The target is a bacterial DUF1905 domain-containing protein: MKLIEWEVSEDSYQEQIIIPKEIRDLAGEEGISTEVKQKTAVEILNLNTGESYSGRLAITGTNQLYLPVEIQKMLKGSGQIRIRLL

The starting nanobody, numbered sequentially along its chain: DVQLVESGGGLVQPGGSLRLSCAASGDVFRINSMGWYRQAPGKQRELVATITSRGITVYADSVKGRFTISRDNAKNTVYLQMNSLRPEDTAVYYCNAAVRRSRYLSDEYWGQGTLVTVSS

The two are predicted to dock like this:
């Protein structure tokens, strides 16, 4: 089974994370929607603390994952994360 | 391709301990993460623990403080030390590996499963 995943490292996480074009293209090939106005299932793992989130997140008009406040708290402002499309 | 072989399951009393092993063979240099999932009869498979190639560990809330995942890189083997076992831990435990295929794509592999029964 194929897994689409990438790592992000930020000095300060904002309310949104860019979904790279390569990821959007791969998702389309696997039938996973990353279209605006839809939610997509993700797993986000904080690579520094081991905390994780699994759920559905909204896609913004600029092809970004919207990060609810509870996820922003999990990320604690900075660090390395792994995002996996489910 | 990667092959995963689990061992260490069995019958144990509540409060007891077991150690599961999962040996990986094949294209092991591209393994990005390994972990353990479990499935009880009539239930969906759920994450128990994962460990990344850099040693980051993740645990399900239900096992935190009782289970420990570890890896022996020389043997390409992951272990799940299960302490303070409860009847609700009864399940088939599956080893899982994510093997990098390209920059953003991995292939997922599963072991055959090993049964853990916690019963008095």
């Amino acid at each position: 089974m194929k897994l689409i995943e990438w790592e992000v490292s930020e000095d300060s996480y904002q309310e949104q994370i860019i979904i790279p074009k390569e990821i959007r293209d791969l998702a389309g090939e696997e039938g996973i929607s990353t279209e605006v106005k839809q939610k997509t299932a993700v797993e986000i793992l904080n690579l520094n603390t081991g905390e994780s989130y699994s759920g559905r997140l909204a896609i913004t008009g600029t092809n970004q994952l919207y990060l609810p406040v509870e996820i922003q708290k999990m990320l604690k402002g900075s660090g390395q994360i792994r995002i996996r499309l489910l | 391709d990667v092959q995963l072989v689990e061992s260490g399951g069995g019958l144990v009393q509540p409060g007891g301990s077991l150690r599961l092993s999962c040996a990986a063979s094949g294209d092991v240099f591209r393994i990005n993460s390994m972990g353990w999932y479990r499935q009880a009869p009539g239930k969906q498979r759920e994450l128990v623990a994962t460990i990344t190639s850099r040693g980051i560990t993740v645990y399900a809330d239900s096992v935190k403080g009782r289970f420990t995942i570890s890896r022996d890189n020389a043997k390409n083997t992951v272990y799940l030390q299960m302490n303070s076992l409860r009847p609700e831990d009864t399940a088939v435990y599956y080893c899982n590996a994510a093997v990098r295929r390209s920059r953003y794509l991995s292939d997922e592999y599963w072991g055959q499963g090993t049964l853990v029964t916690v019963s008095s």

All effects on binding are estimated from modeled structures, and none has been tested experimentally.

## Step 1: Position 32

What does changing the binder's asparagine 32 to arginine do in CDR1? Predicted binding is unchanged. A hydrogen bond to the target's Glu5 becomes a salt bridge, but pairing the charges brings no evident benefit, so the starting design remains the running best.

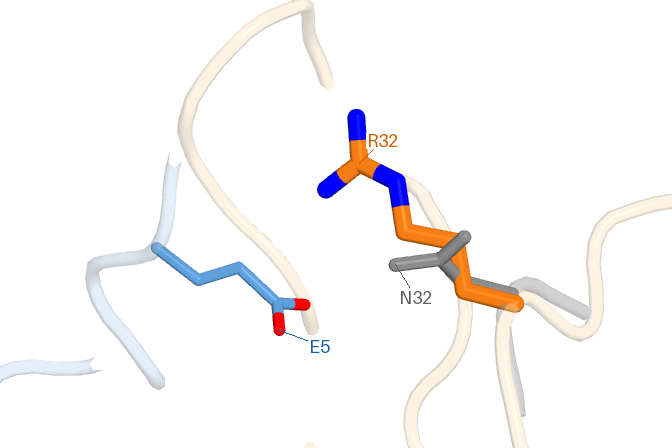
Asparagine 32 to arginine beside the target's Glu5, with the old side chain gray, the new one orange and target residues blue. Here and below, any dashes link polar atoms that lie close in one sampled model; the description keeps to bonds found in a majority of the models.

## Step 2: Positions 32 and 105

How about asparagine 32 to serine, with leucine 105 to methionine in CDR3? Predicted binding stays level, and neither mutation is kept. Ser32 only grazes the target's Glu5, while Met105 extends its contact from target Lys2 to Ile4 and Leu26. A loss and a gain may cancel, or neither may matter much.

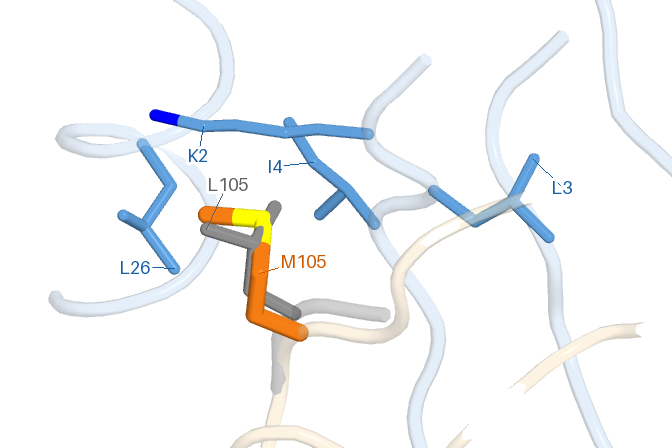
Leucine 105 to methionine, near the target's Lys2, Ile4 and Leu26.

## Step 3: Positions 58 and 104

What follows from valine 58 to serine in CDR2 and tyrosine 104 to leucine in CDR3? Predicted binding is reduced, and the pair is dropped. Val58 had rested against the target's Leu45 and Gly50, and Tyr104 against its Trp6, Glu22 and Ile23. Smaller side chains may cover these patches poorly, but the variant cannot be placed reliably enough to tell.

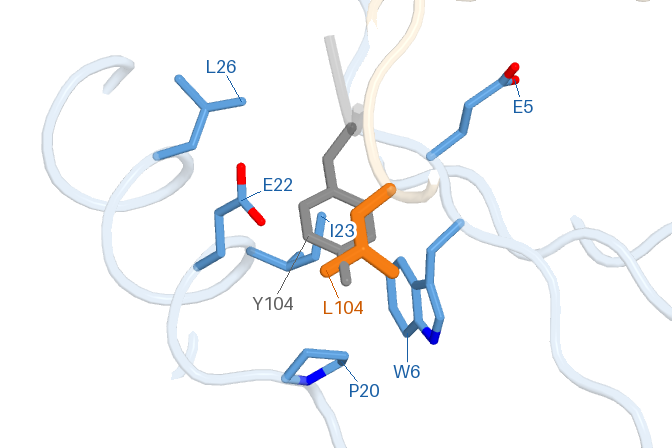
Tyrosine 104 to leucine, with the target's Trp6, Glu22 and Ile23.

## Step 4: Positions 58, 105 and 107

What if valine 58 to aspartate comes with leucine 105 to asparagine and aspartate 107 to tyrosine? Predicted binding is sharply reduced, so the starting design stands. No dependable bound structure emerges. Polar groups replace hydrophobic ones beside the target's Leu45 and Lys2, and they may be costly to bury, though the added bulk at 107 could also contribute.

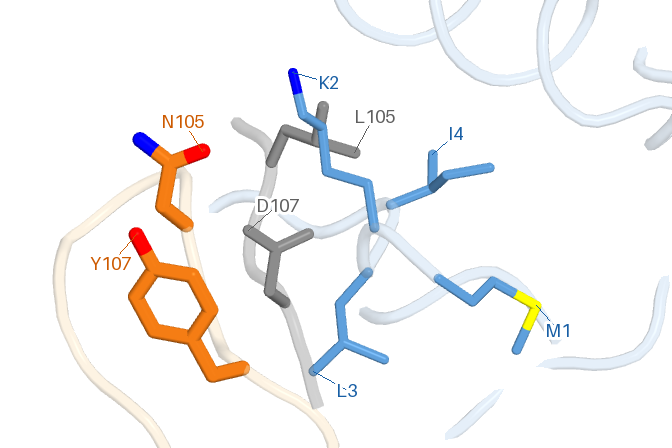
Leucine 105 to asparagine and aspartate 107 to tyrosine, along the target's Met1 through Ile4.

## Step 5: Positions 57, 59 and 106

How do threonine 57 to lysine and tyrosine 59 to tryptophan in CDR2 fare with serine 106 to leucine in CDR3? Predicted binding is improved, making this the running best.

Leu106 keeps the backbone hydrogen bond to the target's Leu3 and trades a hydrogen bond to Glu5 for packing against both residues. Positions 57 and 59 make little or no contact before or after. Elsewhere, the binder's Asn32 switches its hydrogen bond from target Glu5 to Arg84, which binder Ser33 also engages, and framework Tyr37 bonds to target Glu43. No mutation can be credited alone.

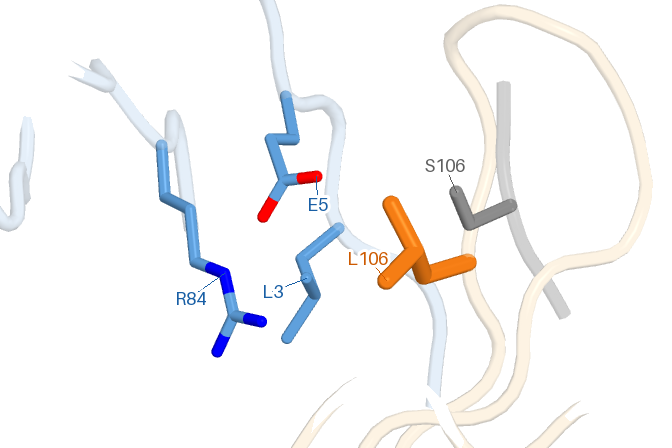
Serine 106 to leucine, with the target's Leu3, Glu5 and Arg84.

## Step 6: Position 58

What does valine 58 to asparagine do by itself? It improves predicted binding and joins the running best. Asn58 retains contact with the target's Leu45, settles against Gly50 and hydrogen-bonds to the backbone of Asn46. Next door, the binder's Trp59 gains packing and a backbone hydrogen bond with target Gly50. A small neutral amide seems to suit this spot because it can engage exposed backbone, which valine's side chain cannot.

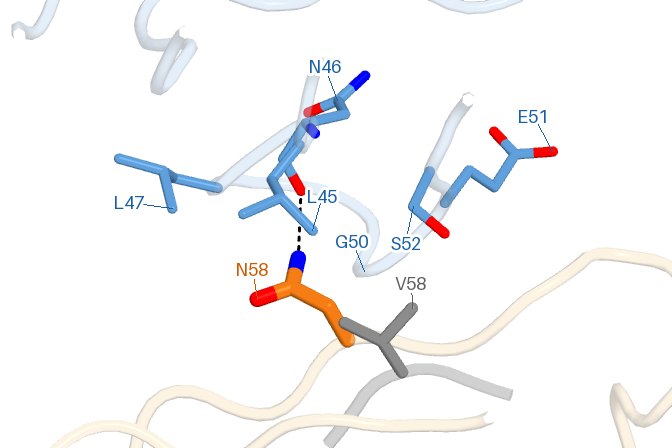
Valine 58 to asparagine, beside the target's Leu45, Asn46 and Gly50.

## Step 7: Positions 33, 59 and 106

What happens with serine 33 to threonine in CDR1, plus the reversions tryptophan 59 to tyrosine and leucine 106 to serine? Predicted binding is reduced, and the set is discarded. Thr33 loses serine's hydrogen bond to the target's Arg84, and Tyr59 loses the backbone pairing with target Gly50 and Ser52. Ser106 regains its bond to target Glu5, apparently without making up the difference.

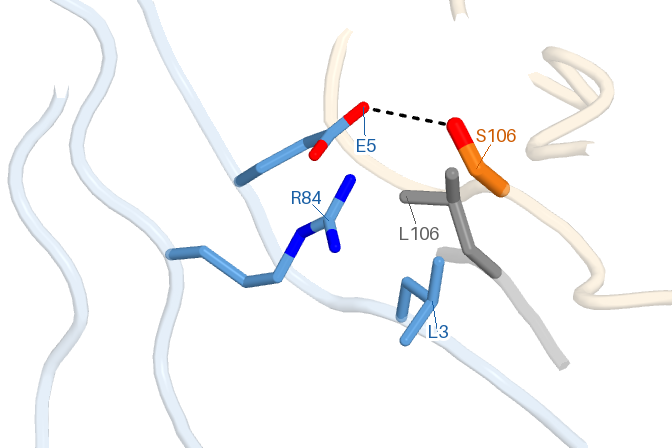
Leucine 106 to serine, near the target's Leu3, Glu5 and Arg84.

## Step 8: Position 52

How does CDR2 respond to changing threonine 52 to phenylalanine? Predicted binding is greatly reduced, so threonine stays. Thr52 only brushes the target's Arg82, and the variant has no trustworthy placement to compare. The large ring may be hard to accommodate among its present neighbors.

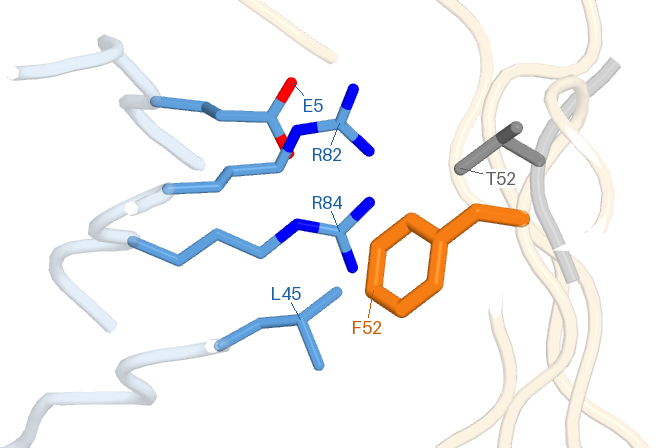
Threonine 52 to phenylalanine, with the target's Leu45, Arg82 and Arg84.

## Step 9: Positions 104 and 106

What comes of tyrosine 104 to histidine together with leucine 106 to serine? Predicted binding is improved, and both mutations enter the running best.

Both positions keep their backbone pairing with the target's Leu3 to Glu5 strand. His104 gives up packing against target Trp6 and Glu22 but hydrogen-bonds to Glu22 and the Glu5 backbone, while Ser106 sheds leucine's packing. The binder's Asn58 also gains bonds to the backbone of target Gly50 and Glu51, although binder Arg100 loses its salt bridge to Glu5. The benefit could therefore arise locally or from a wider adjustment.

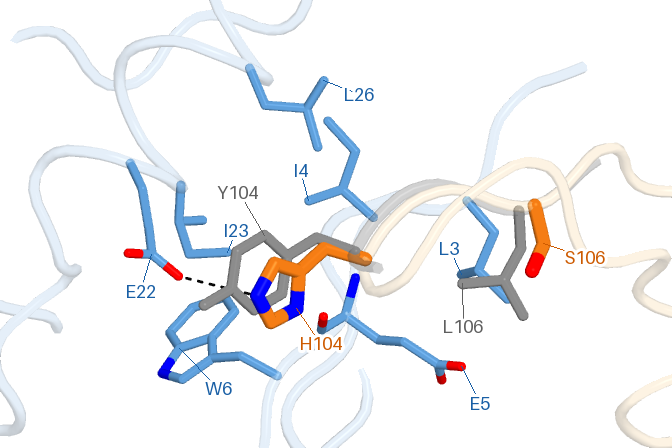
Tyrosine 104 to histidine and leucine 106 to serine, with the target's Leu3, Glu5, Glu22 and Ile23.

## Step 10: Positions 32, 52 and 106

Where do asparagine 32 to tryptophan, threonine 52 to phenylalanine and serine 106 to leucine lead? Predicted binding is strongly reduced, and none is retained. Asn32 had been hydrogen-bonded to the target's Glu5, and Ser106 paired with its Leu3. Enlarging all three side chains may crowd the interface, but without a credible model of the complex that is a guess.

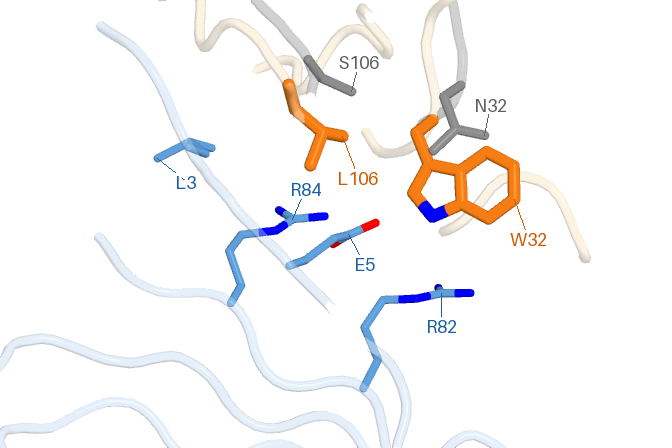
Serine 106 to leucine and asparagine 32 to tryptophan, near the target's Leu3, Glu5 and Arg82.

## Step 11: Positions 32, 52 and 54

Where do asparagine 32 to tryptophan, threonine 52 to phenylalanine and arginine 54 to aspartate lead? Predicted binding is improved, and the trio becomes part of the running best.

Trp32 preserves the hydrogen bond to the target's Glu5 and lies against Glu5 and Arg82. Phe52 covers target Leu45, Arg82 and Arg84, a plausible home for a ring because arginine offers both a hydrocarbon stem and a flat charged face. The binder's Arg100 also recovers its salt bridge to target Glu5.

In CDR2, Arg54 had no lasting contact, and Asp54 merely skims target Arg82. Removing a positive charge near the target's arginines may help Phe52 settle as it did not in steps 8 and 10. However, step 10 also differs at position 106, so aspartate's role is not isolated.

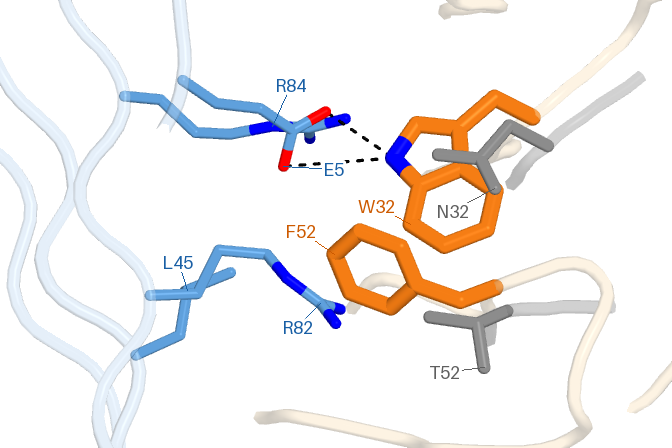
Asparagine 32 to tryptophan and threonine 52 to phenylalanine, with the target's Glu5, Leu45, Arg82 and Arg84.

## Step 12: Position 104

What is the effect of reverting histidine 104 to tyrosine? Predicted binding is essentially unchanged, and histidine stays. Tyr104 holds the backbone pairing with the target's Glu5 and a hydrogen bond to Glu22, while leaning on Trp6, Glu22 and Ile23. Either ring appears to serve, which cautions against crediting histidine alone for step 9.

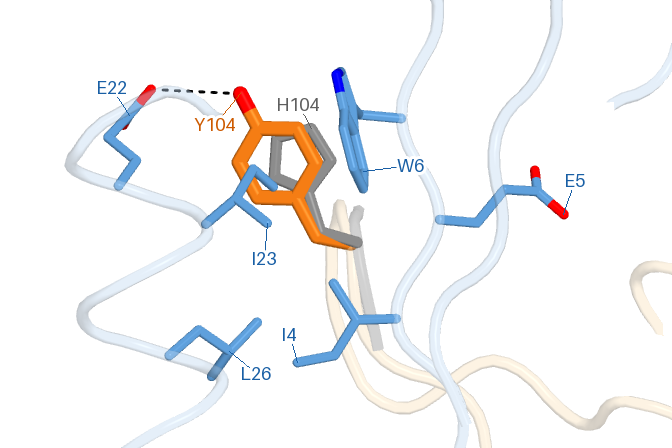
Histidine 104 to tyrosine, beside the target's Glu5, Trp6, Glu22 and Ile23.

## Step 13: Positions 29, 56 and 104

What about phenylalanine 29 to serine, isoleucine 56 to valine and histidine 104 to tyrosine? Predicted binding holds steady, as does the running best. Position 29 in CDR1 has no persistent target contact either way. In CDR2, the shorter Val56 loosens contact with the target's Leu47, while Tyr104 again lies against its Trp6, Glu22 and Ile23. The packing at 56 may be of modest importance.

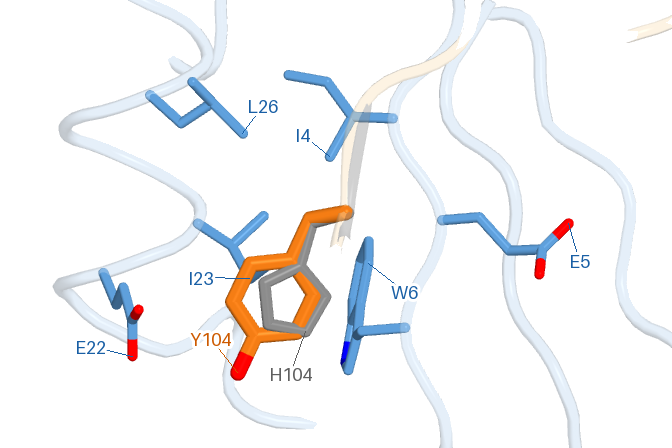
Histidine 104 to tyrosine, among the target's Trp6, Glu22, Ile23 and Leu26.

## Step 14: Position 101

How does changing arginine 101 to methionine in CDR3 play out? It leaves predicted binding unchanged and is not kept. Arg101 touches the target's Lys2 despite their like charges. Met101 gives up that contact, and the binder's Asp107 forms a salt bridge with Lys2. Better electrostatics may simply offset lost packing.

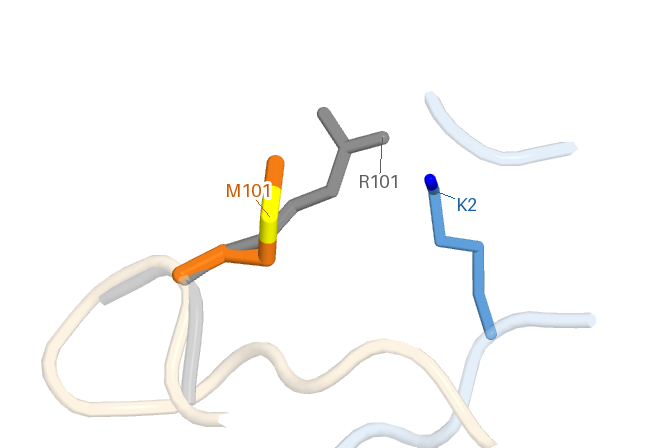
Arginine 101 to methionine, near the target's Lys2.

## Step 15: Positions 52, 54 and 100

What results from phenylalanine 52 to valine, aspartate 54 to tyrosine and, in CDR3, arginine 100 to tyrosine? Predicted binding is steeply reduced, and the variant is set aside. Its bound arrangement is uncertain, but the mutations remove the ring over the target's Leu45, Arg82 and Arg84, the negative charge near Arg82, and the salt bridge to Glu5. Any of these losses could matter.

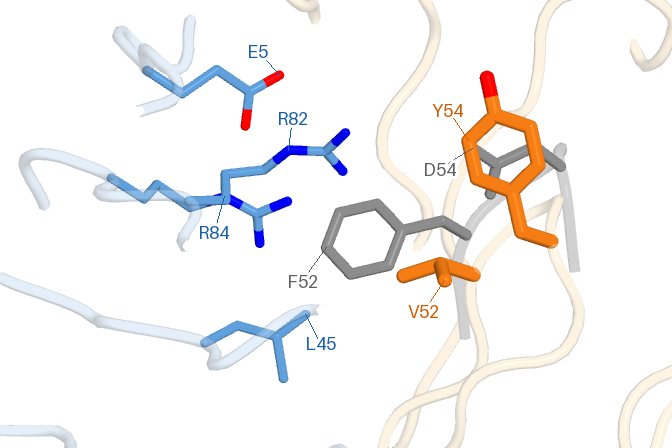
Phenylalanine 52 to valine and aspartate 54 to tyrosine, with the target's Leu45, Arg82 and Arg84.

## Step 16: Positions 105, 106 and 107

How does CDR3 take leucine 105 to lysine, serine 106 to glutamine and aspartate 107 to asparagine? Predicted binding is much reduced, leaving the running best in place. Leu105 had nestled against the target's Lys2, Leu26 and Glu30, with Ser106 on target Leu3 and Asp107 near Lys2. A more positive loop might repel that lysine, though the new contacts cannot be modeled with confidence.

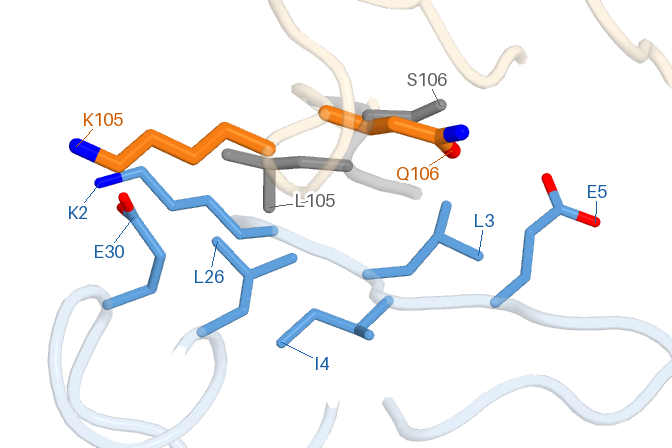
Serine 106 to glutamine and leucine 105 to lysine, overlaid on the earlier design's pose near the target's Lys2, Leu3, Leu26 and Glu30.

## Step 17: Positions 52, 59 and 107

What do phenylalanine 52 to isoleucine, tryptophan 59 to glycine and aspartate 107 to leucine do together? They greatly reduce predicted binding and are dropped. No convincing complex emerges. Trp59 had lain against the target's Thr49 and Gly50 and paired with the backbone of Gly50 and Ser52. Glycine removes the side chain and may loosen that pairing, while losing the ring at 52 or the charge at 107 could add to the cost.

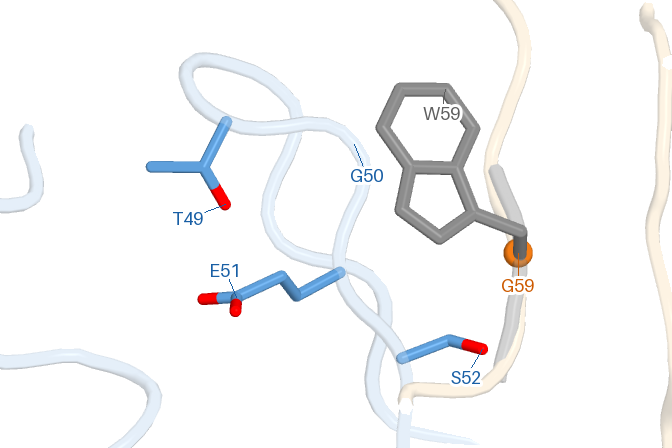
Tryptophan 59 to glycine, overlaid on the earlier design's pose beside the target's Thr49 through Ser52.

## Step 18: Positions 52, 58 and 106

How do phenylalanine 52 to threonine, asparagine 58 to phenylalanine and serine 106 to valine fare? Predicted binding is sharply reduced, and none carries forward. Thr52 loses touch with the target's Leu45, Arg82 and Arg84. Phe58 reaches target Leu47 but cannot make asparagine's hydrogen bonds, and the binder's Trp32 and Ser33 lose theirs to target Glu5 and Arg84. Added CDR3 contacts, including Val106 against target Glu5, apparently cannot compensate.

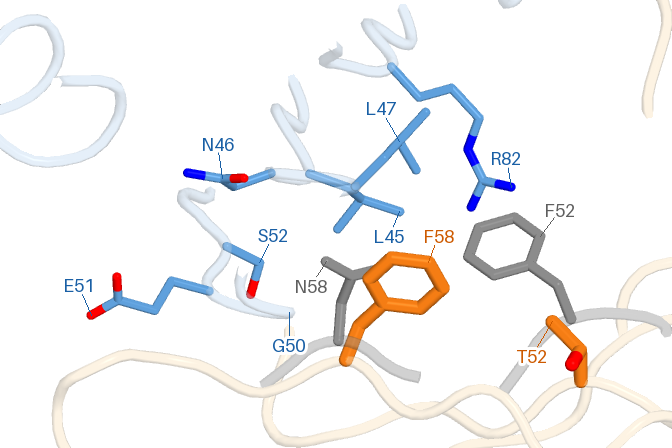
Asparagine 58 to phenylalanine and phenylalanine 52 to threonine, with the target's Leu45, Asn46, Gly50 and Arg82.

## The design and its lessons

The best design overall comes from step 11: DVQLVESGGGLVQPGGSLRLSCAASGDVFRIWSMGWYRQAPGKQRELVATIFSDGIKNWADSVKGRFTISRDNAKNTVYLQMNSLRPEDTAVYYCNAAVRRSRHLSDEYWGQGTLVTVSS

It differs from the start by Trp32, Phe52, Asp54, Lys57, Asn58, Trp59 and His104. Its predicted binding is greatly improved over the starting design's, with moderate confidence in the modeled interface.

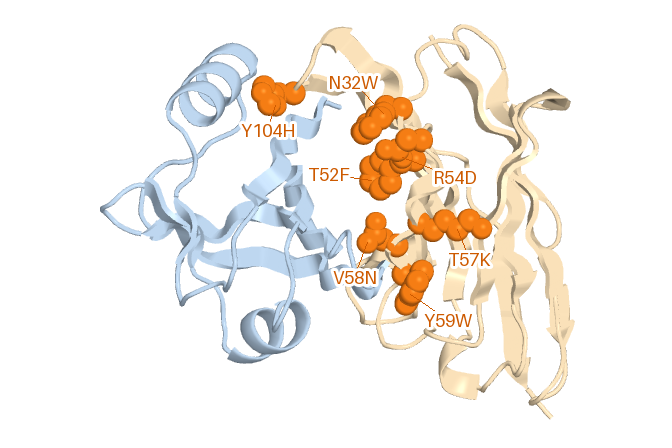
The whole final complex, with the target pale blue, the binder pale orange and side chains that differ from the start as orange spheres.

The predictions favor a binder that pairs with the target's backbone through both CDR3 and CDR2. In CDR3, positions 104, 106 and 108 run along the target's Glu5, Leu3 and Met1. Histidine or tyrosine suits 104, and hydrophobic leucine or methionine suits 105. Serine serves at 106, where leucine's fortunes vary with the accompanying mutations. In CDR2, Asn58 has the clearest individual support, offering an amide to the backbone of target Asn46 and Gly50, with Trp59 packed alongside.

The models also favor aromatic Trp32 and Phe52 over the target's Glu5, Leu45, Arg82 and Arg84, in the company of binder Asp54 and Ser106. The binder's Ser33, Tyr37 and Arg100 supply polar partners for target Arg84, Glu43 and Glu5, respectively.

The predictions argue against introducing Phe52 while Arg54 remains. They also disfavor combinations that shrink Phe52 once it is seated, remove Trp59, put serine, aspartate or phenylalanine at 58, or make 105 polar, although each of those changes is seen only alongside other mutations.